# Substitutions in a minibinder against the tag-250 Tudor domain

The binder covers a surface made mostly of β-strands from the two ends of the target chain, the Tudor domain of putative protein tag-250 from Caenorhabditis elegans. In the 63-residue starting design, strands 1 and 3 pair with target strands, while helix 2 rests against neighbouring nonpolar residues.

Target sequence: MPMSAFPANAIFAAGPTDISLRQLSLDPMPDYMYAKLKDECALPDSQLESSPDFGGFYAAFIDDRWERVQCIRASKIDKQAYCVYLLDVGAFQYVRKEAMRRLNSTSPFKKMLMFKCKIGG

Starting binder: EEYLALSPKLSPEERFRILKRLMKRNKKKLTFRIVEDEDGNRYAFRSDPGGRLFFLRAEPPPQ

The two are predicted to dock like this:
């Protein structure tokens, strides 16, 4: 028996097996997370001193805001660019190292702000 | 007007194309009703006037 029902918005879709939803009851947590991330990325100590580790977690500046990301691999074309996974959106993007920052260990939430779905049937 | 039909003949790809069109039309405000069972499995349904709907299964978050 379902124990609860709640609304969620579709926020990203790349294919029938790659759809991201965000629970509305998380509000205002996304705004809080992004604001805190912005403040932390403004600190000088957030600068990367070396190339990001593959599998590591970072912040990346994408489309006018900082996003929590996981570094996936380096670009074969641009030595300064990396493919990252946007944890709170569910998208992959290439970003340059200069647009990446360290995450503070006490900063954002342990939990992603979206969950993945696929069309079922 | 277009429907989100749950026709048994529609493929997942056809349903995805409809989903994307609705997401664009609704400017990322396409709301689903999520039902969560006692084991934490999530299922998403949408049955507004545009039709019945997407049945979605949630995947576990990455660790």
């Amino acid at each position: 028996m379902p124990m609860s029902a709640f609304p969620a918005n579709a926020i990203f879709a790349a294919g029938p097996t790659d759809i991201s939803l965000r629970q509305l009851s998380l509000d205002p947590m996304p705004d809080y997370m992004y604001a805190k991330l912005k403040d932390e990325c403004a600190l000088p100590d957030s600068q990367l001193e070396s190339s990001p580790d593959f599998g590591g977690f970072y912040a990346a500046f994408i489309d006018d805001r900082w996003e929590r990301v996981q570094c996936i691999r380096a670009s074969k074309i641009d030595k300064q660019a990396y493919c990252v996974y946007l944890l709170d959106v569910g998208a992959f993007q290439y970003v340059r190292k200069e647009a990446m920052r360290r995450l503070n260990s006490t900063s954002p939430f342990k939990k992603m702000l979206m969950f993945k779905c696929k069309i079922g049937g | 007007e277009e429907y989100l039909a749950l026709s048994p003949k529609l493929s997942p790809e056809e349903r995805f194309r409809i989903l994307k069109r609705l997401m664009k039309r609704n400017k990322k405000k396409l709301t689903f009703r999520i039902v969560e069972d006692e084991d934490g499995n999530r299922y998403a349904f949408r049955s507004d006037p545009g039709g019945r709907l997407f049945f979605l299964r949630a995947e576990p978050p990455p660790q």

All structures and outcomes here are model predictions, and none comes from an experiment. Each step modifies the baseline, the best design so far, and is compared with it. Target residues are marked as such, and all others belong to the binder.

## Step 1: F16M+I34M

F16 in helix 2 lies across target A13 to P16. I34 in strand 1 pairs with target F6 and touches target A8 and F115. Predicted affinity is about unchanged, so the baseline stays. The variant cannot be placed reliably, leaving it unclear how the flexible methionines fit.

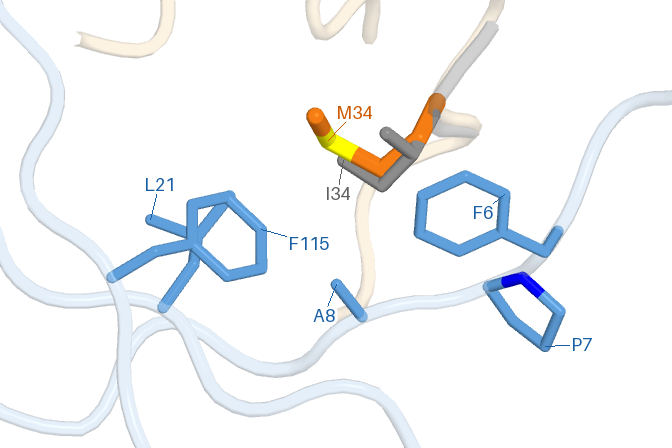
I34M near target F6, A8 and F115, with the old side chain gray, the new one orange and target residues blue. Here and below, any dashes link polar atoms that lie close in one sampled model; a bond that most other predictions lack is treated as absent in the text.

## Step 2: K28L+R42I+P61W

Loop residue K28 grazes target N9 and A10, R42 in strand 2 rests on target F6, and P61 has no lasting contact. The variant is expected to be a weaker binder and is dropped. Its placement is uncertain, and none of the hydrophobic replacements can be singled out.

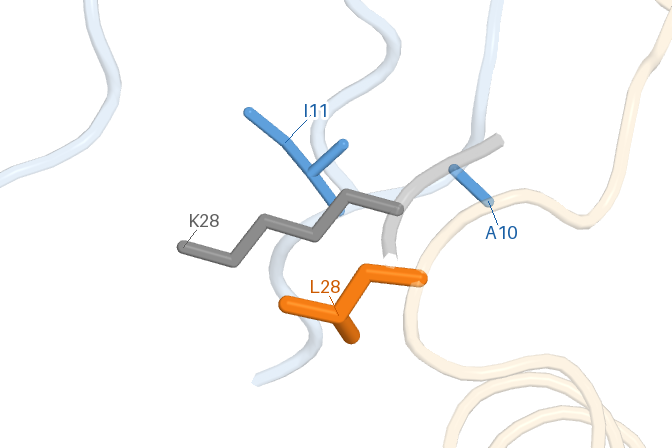
K28L beside target A10 and I11.

## Step 3: M23S+E36F

M23 in helix 2 covers target A10 to A13, and E36 in strand 1 makes backbone hydrogen bonds with target M3 and S4. Predicted affinity decreases, and the baseline holds. No dependable structure emerges. Serine may be too small to replace methionine's nonpolar packing, though E36F could also contribute.

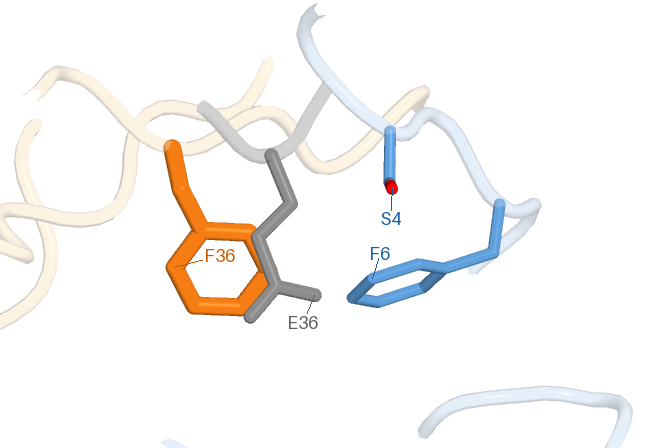
E36F near target S4 and F6.

## Step 4: K28M+F55E+L56Y

K28 sits at the interface rim. In strand 3, F55 touches target G120 and L56 lies against target C117 to I119. The combination is predicted to diminish binding and is discarded. The new contacts are unresolved, but tyrosine's polar ring may fit poorly in leucine's place.

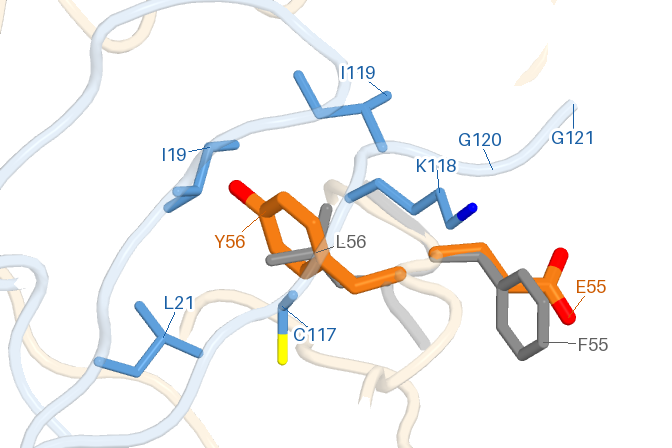
L56Y and F55E with target I19, L21 and C117 to G121.

## Step 5: L30V+P62M

Loop residue L30 shares a backbone hydrogen bond with target A10, and P62 in the tail touches target M112. Predicted affinity increases slightly, making this the baseline.

V30 keeps the bond, while M62 reaches target Y85 as well as M112. K20 gains contact with target A13 and K29 with target N9, whereas R33 loses its packing against target A5. Methionine's longer reach may help, but the substitutions are not separated.

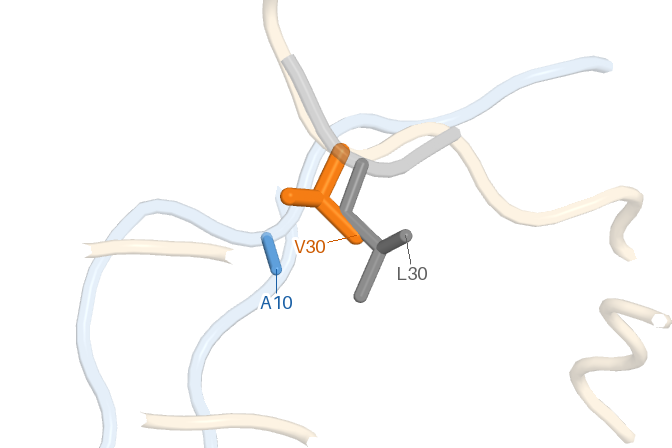
L30V next to target A10.

## Step 6: V30L+E36P+R42L

The V30 and E36 backbones bond to target A10 and S4, respectively, and R42 touches target F6. By the model, this variant is less likely to bind, and it is set aside. Its geometry is uncertain, although proline, which lacks a backbone NH, could disrupt strand pairing.

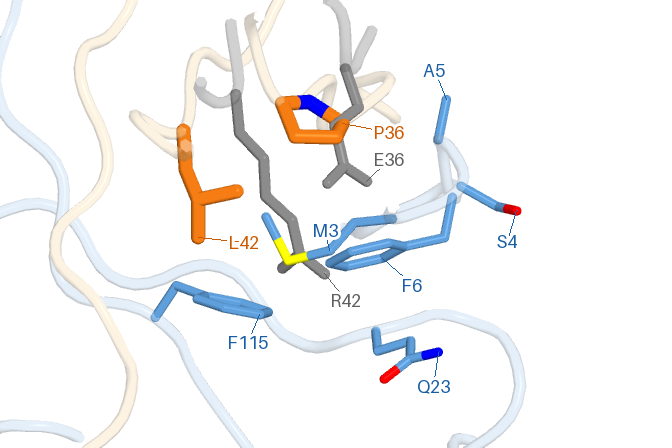
E36P and R42L near target M3 to F6 and F115.

## Step 7: K20I+E59Q

K20 in helix 2 hydrogen-bonds to the backbone of target A13. E59, just beyond strand 3, pairs with target K116 and forms a salt bridge with target K118. Predicted binding stays about level, and neither substitution is kept.

I20 only brushes target A13. Q59 loses the salt bridge but retains the pairing and adds a hydrogen bond to the backbone of target T17. Gains and losses may cancel.

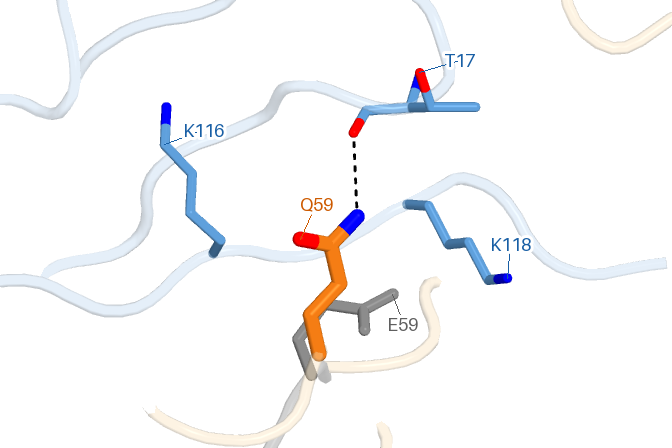
E59Q with target T17, K116 and K118.

## Step 8: A44I+L56W+M62Y

A44 in strand 2 just reaches target L21, L56 nestles among target I19, L21 and C117 to I119, and M62 touches target Y85 and M112. The result is expected to be a weaker binder, so the baseline stands. No reliable arrangement is found. Both 44 and 56 face target L21, so enlarging them may crowd that site.

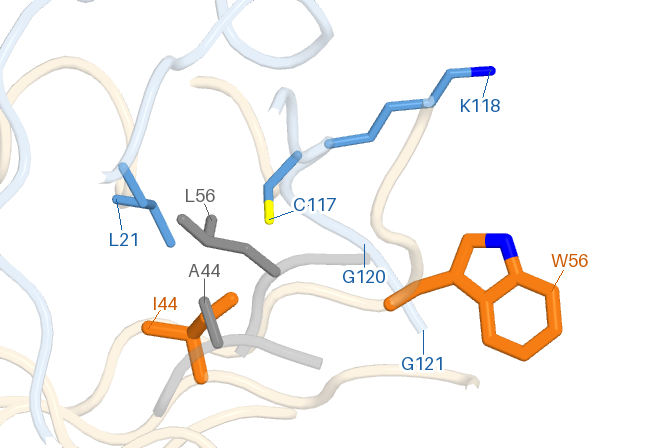
L56W and A44I near target L21, C117 and K118, with the old binder overlaid on the new pose.

## Step 9: R15K+V35A+R57S

R15 in helix 2 touches target I119 and hydrogen-bonds to target G120. V35 in strand 1 contacts target M3, and R57 in strand 3 pairs with target K118. Predicted affinity hardly moves, and the baseline is retained.

K15 keeps the packing without the hydrogen bond, A35 makes only faint contact, and S57 preserves the pairing. That backbone bond apparently needs no long side chain.

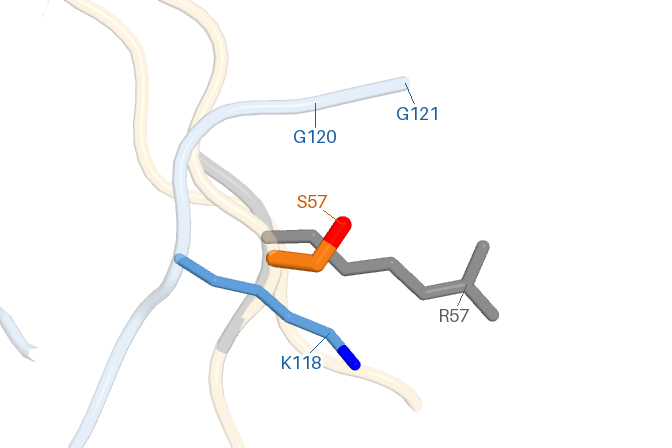
R57S alongside target K118, G120 and G121.

## Step 10: M62V+Q63N

M62 rests on target Y85 and M112, while terminal Q63 has no stable partner. The variant is expected to bind about equally well and is not adopted. Neither new residue holds a contact, though Y3 now meets target G120 and G121. The tail's packing seems dispensable, which weakens it as an explanation for step 5.

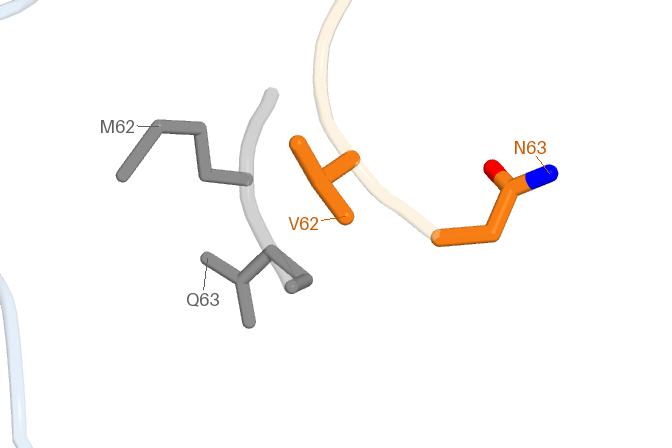
M62V and Q63N, with the old binder overlaid on the new pose and no target residue near enough to draw.

## Step 11: K29T+E36L+E38M

Loop residue K29 touches target N9, E36 pairs with target S4, and E38, in the loop after strand 1, skims target M1. Predicted affinity decreases sharply, and the variant is dropped. There are no trustworthy contacts to explain this. Replacing two acidic residues with hydrophobic ones might unsettle the end of the strand.

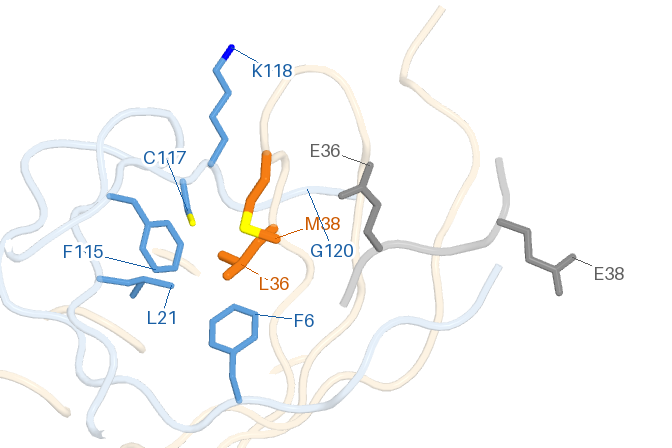
E36L and E38M with target F6, L21, F115 and C117, the old binder overlaid on the new pose.

## Step 12: V30L+E36P

V30 and E36 bond through their backbones to target A10 and S4, at opposite ends of the paired stretch. The pair is predicted to diminish binding, leaving the baseline in place.

L30 keeps its bond. P36 touches target M3 but loses the bond to target S4, and K20 lets go of target A13. Disrupted pairing makes proline the likelier cause.

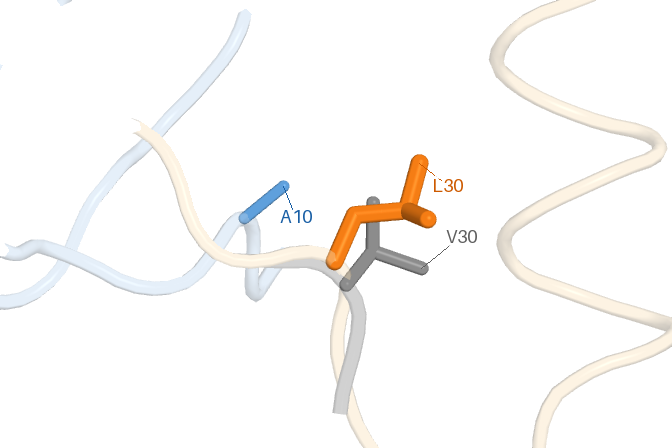
V30L beside target A10.

## Step 13: V30L+E36P+F55I

The same pair is joined by a substitution at F55, which both touches target G120 and bonds to its backbone. By the model, the design is less likely to bind than the baseline and is discarded. Its binding mode is unresolved, but F55I evidently does not offset the other two.

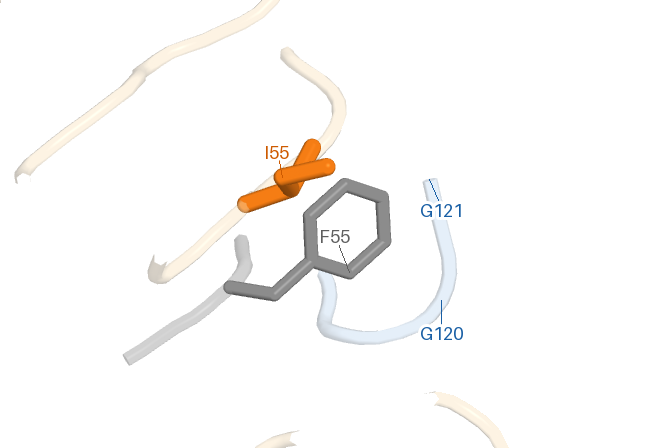
F55I near target G120 and G121.

## Step 14: K28G+V30L+I34V

K28 has no persistent contact in this baseline, and V30 bonds to target A10. I34 pairs with target F6, its side chain against target F6, A8 and F115. The variant is expected to be a stronger binder and becomes the baseline.

G28 lightly meets target N9 and A10, and L30 keeps its bond. V34 retains target F6 and F115 but not A8. These contacts do not explain the gain, though glycine may relax the loop and valine suits a strand. With leucine restored at 30, suspicion for step 12 falls further on proline.

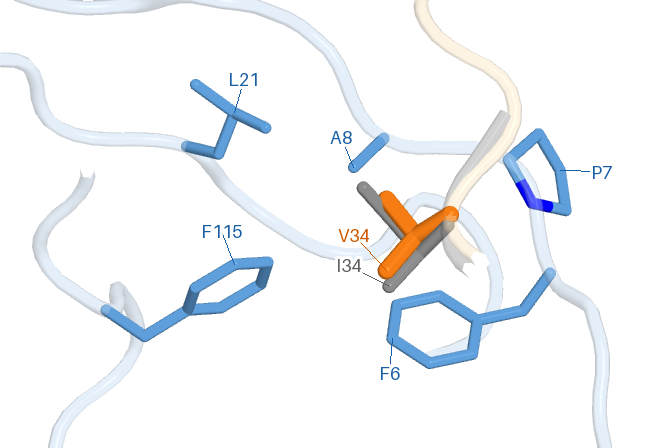
I34V among target F6, A8, L21 and F115.

## Step 15: F55I+R57E

F55 pairs with and leans on target G120, while R57 pairs with target K118. Predicted affinity is essentially the same, so the baseline stays. Both backbone bonds survive. I55 loses the packing, and E57 now lies against target K118 and G120. Despite the opposite charges, no salt bridge appears, suggesting that backbone pairing matters more here.

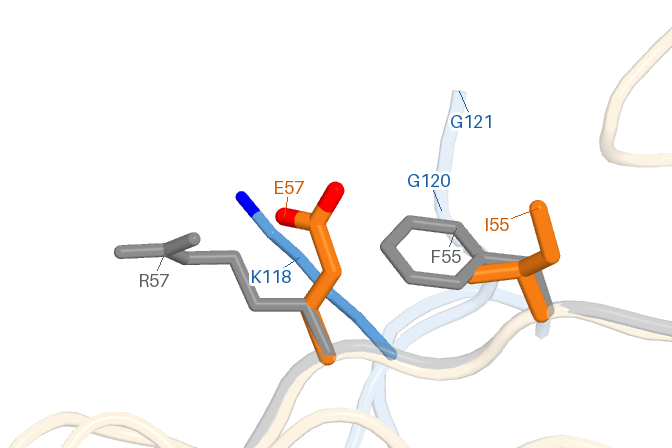
R57E and F55I with target K118, G120 and G121.

## Step 16: F16S+R33L

F16 spans target A13 to P16, whereas R33 in strand 1 only grazes target A5 and F6. The design is expected to be a much weaker binder and is rejected. It has no well-defined placement. A plausible cause is that small, polar serine cannot cover this nonpolar patch, as methionine perhaps can in step 1.

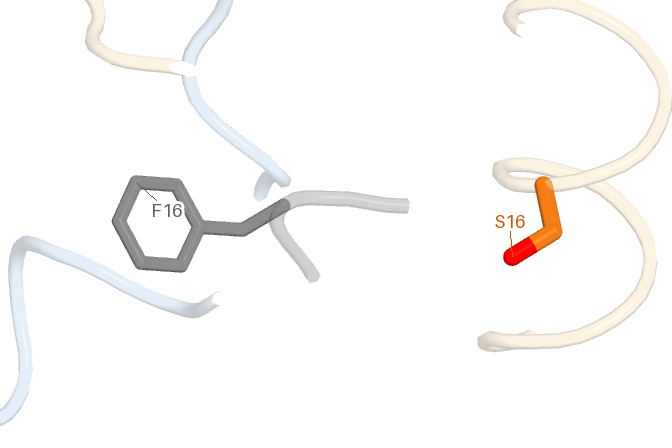
F16S, with the old binder overlaid on the new pose and no target residue within drawing distance.

## Step 17: P12M+V34F+E38W

P12 in helix 2 brushes target P16 and I119, V34 sits against target F6 and F115, and E38 scarcely reaches target M1. Predicted affinity decreases, and the baseline holds.

M12 contacts target P16, F34 keeps valine's partners, and W38 meets target M3. However, R42, L56 and A58 lose their packing against target F6, K118 and F115, respectively. The ring at 34 may push its neighbours away.

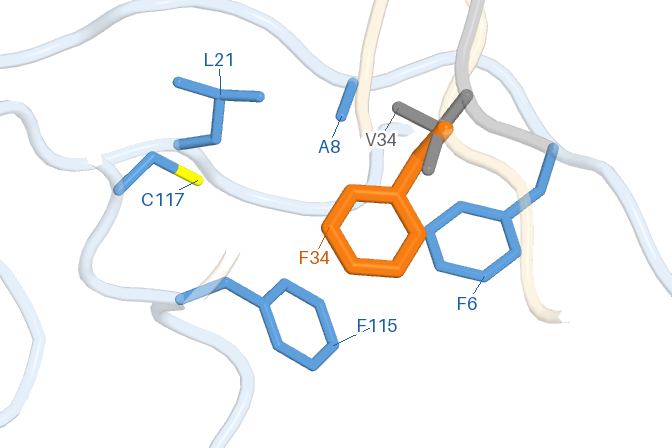
V34F surrounded by target F6, A8, L21, F115 and C117.

## Step 18: R33L+F55T

R33 makes glancing contact with target A5 and F6, and F55 rests on target G120 while bonding to its backbone. Together the substitutions are predicted to boost binding, and both enter the baseline.

L33 remains peripheral and T55 keeps only the backbone bond, so no new contact accounts for the gain. Threonine's preference for strands may contribute. The presence of R33L here points toward F16S as the main liability in step 16.

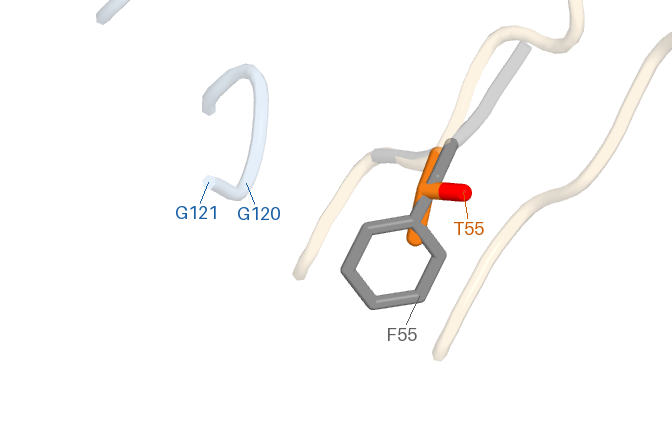
F55T beside target G120 and G121.

## Step 19: L19I+E38V

L19 in helix 2 contacts target I19, and E38 lightly touches target M3. By the model, the variant is less likely to bind, and it is not kept. The new isoleucine meets target I119 instead, V38 contacts target M1, and F32 loses target L21. Branching closer to the helix backbone may disturb the central packing, though E38V is not excluded.

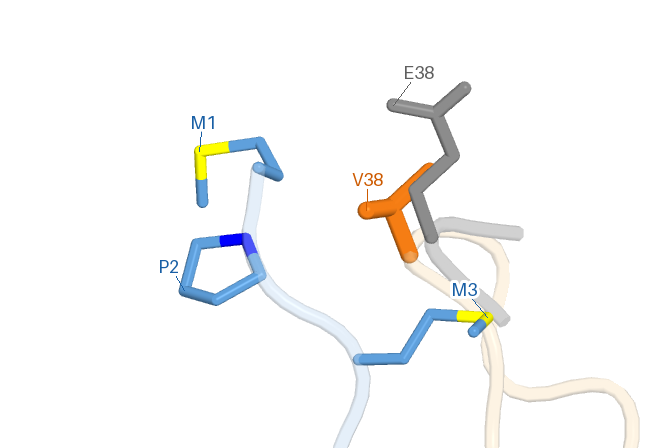
E38V near target M1, P2 and M3.

## The resulting design: K28G+R33L+I34V+F55T+P62M

The best design comes from step 18: EEYLALSPKLSPEERFRILKRLMKRNKGKLTFLVVEDEDGNRYAFRSDPGGRLFTLRAEPPMQ

It carries P62M from step 5, K28G+I34V from step 14 and R33L+F55T from step 18, with position 30 back to leucine. It is expected to be a far stronger binder than the starting design, although confidence in its modelled interface is moderate.

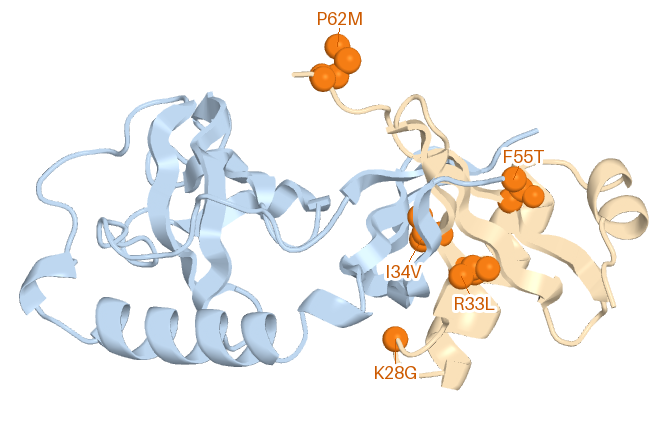
The final complex, with the target pale blue, the binder pale orange and side chains that differ from the start as orange spheres.

## What this target wants from a binder

The predictions favor backbone pairing along two strand edges. L30, F32, V34 and E36 bond to target A10, A8, F6 and S4, while T55, R57 and E59 bond to target G120, K118 and K116. Side chains at 57 and 59 appear fairly exchangeable, and the salt bridge seems optional.

They also favor closely fitted hydrophobic side chains: a large one at 16 over target A13 to P16, methionine at 23 over target A10 to A13, leucines at 19 and 56 against target I19, phenylalanine at 32 against target L21, and a compact valine at 34 against target F6 and F115. G28, L33 and T55 accompany predicted gains without adding firm contacts.

The predictions disfavor designs with serine at 16 or 23, aromatic bulk at 34 or 56, isoleucine at 19, or proline or a large hydrophobic residue at 36. Because the substitutions come in groups, each of these preferences remains an inference.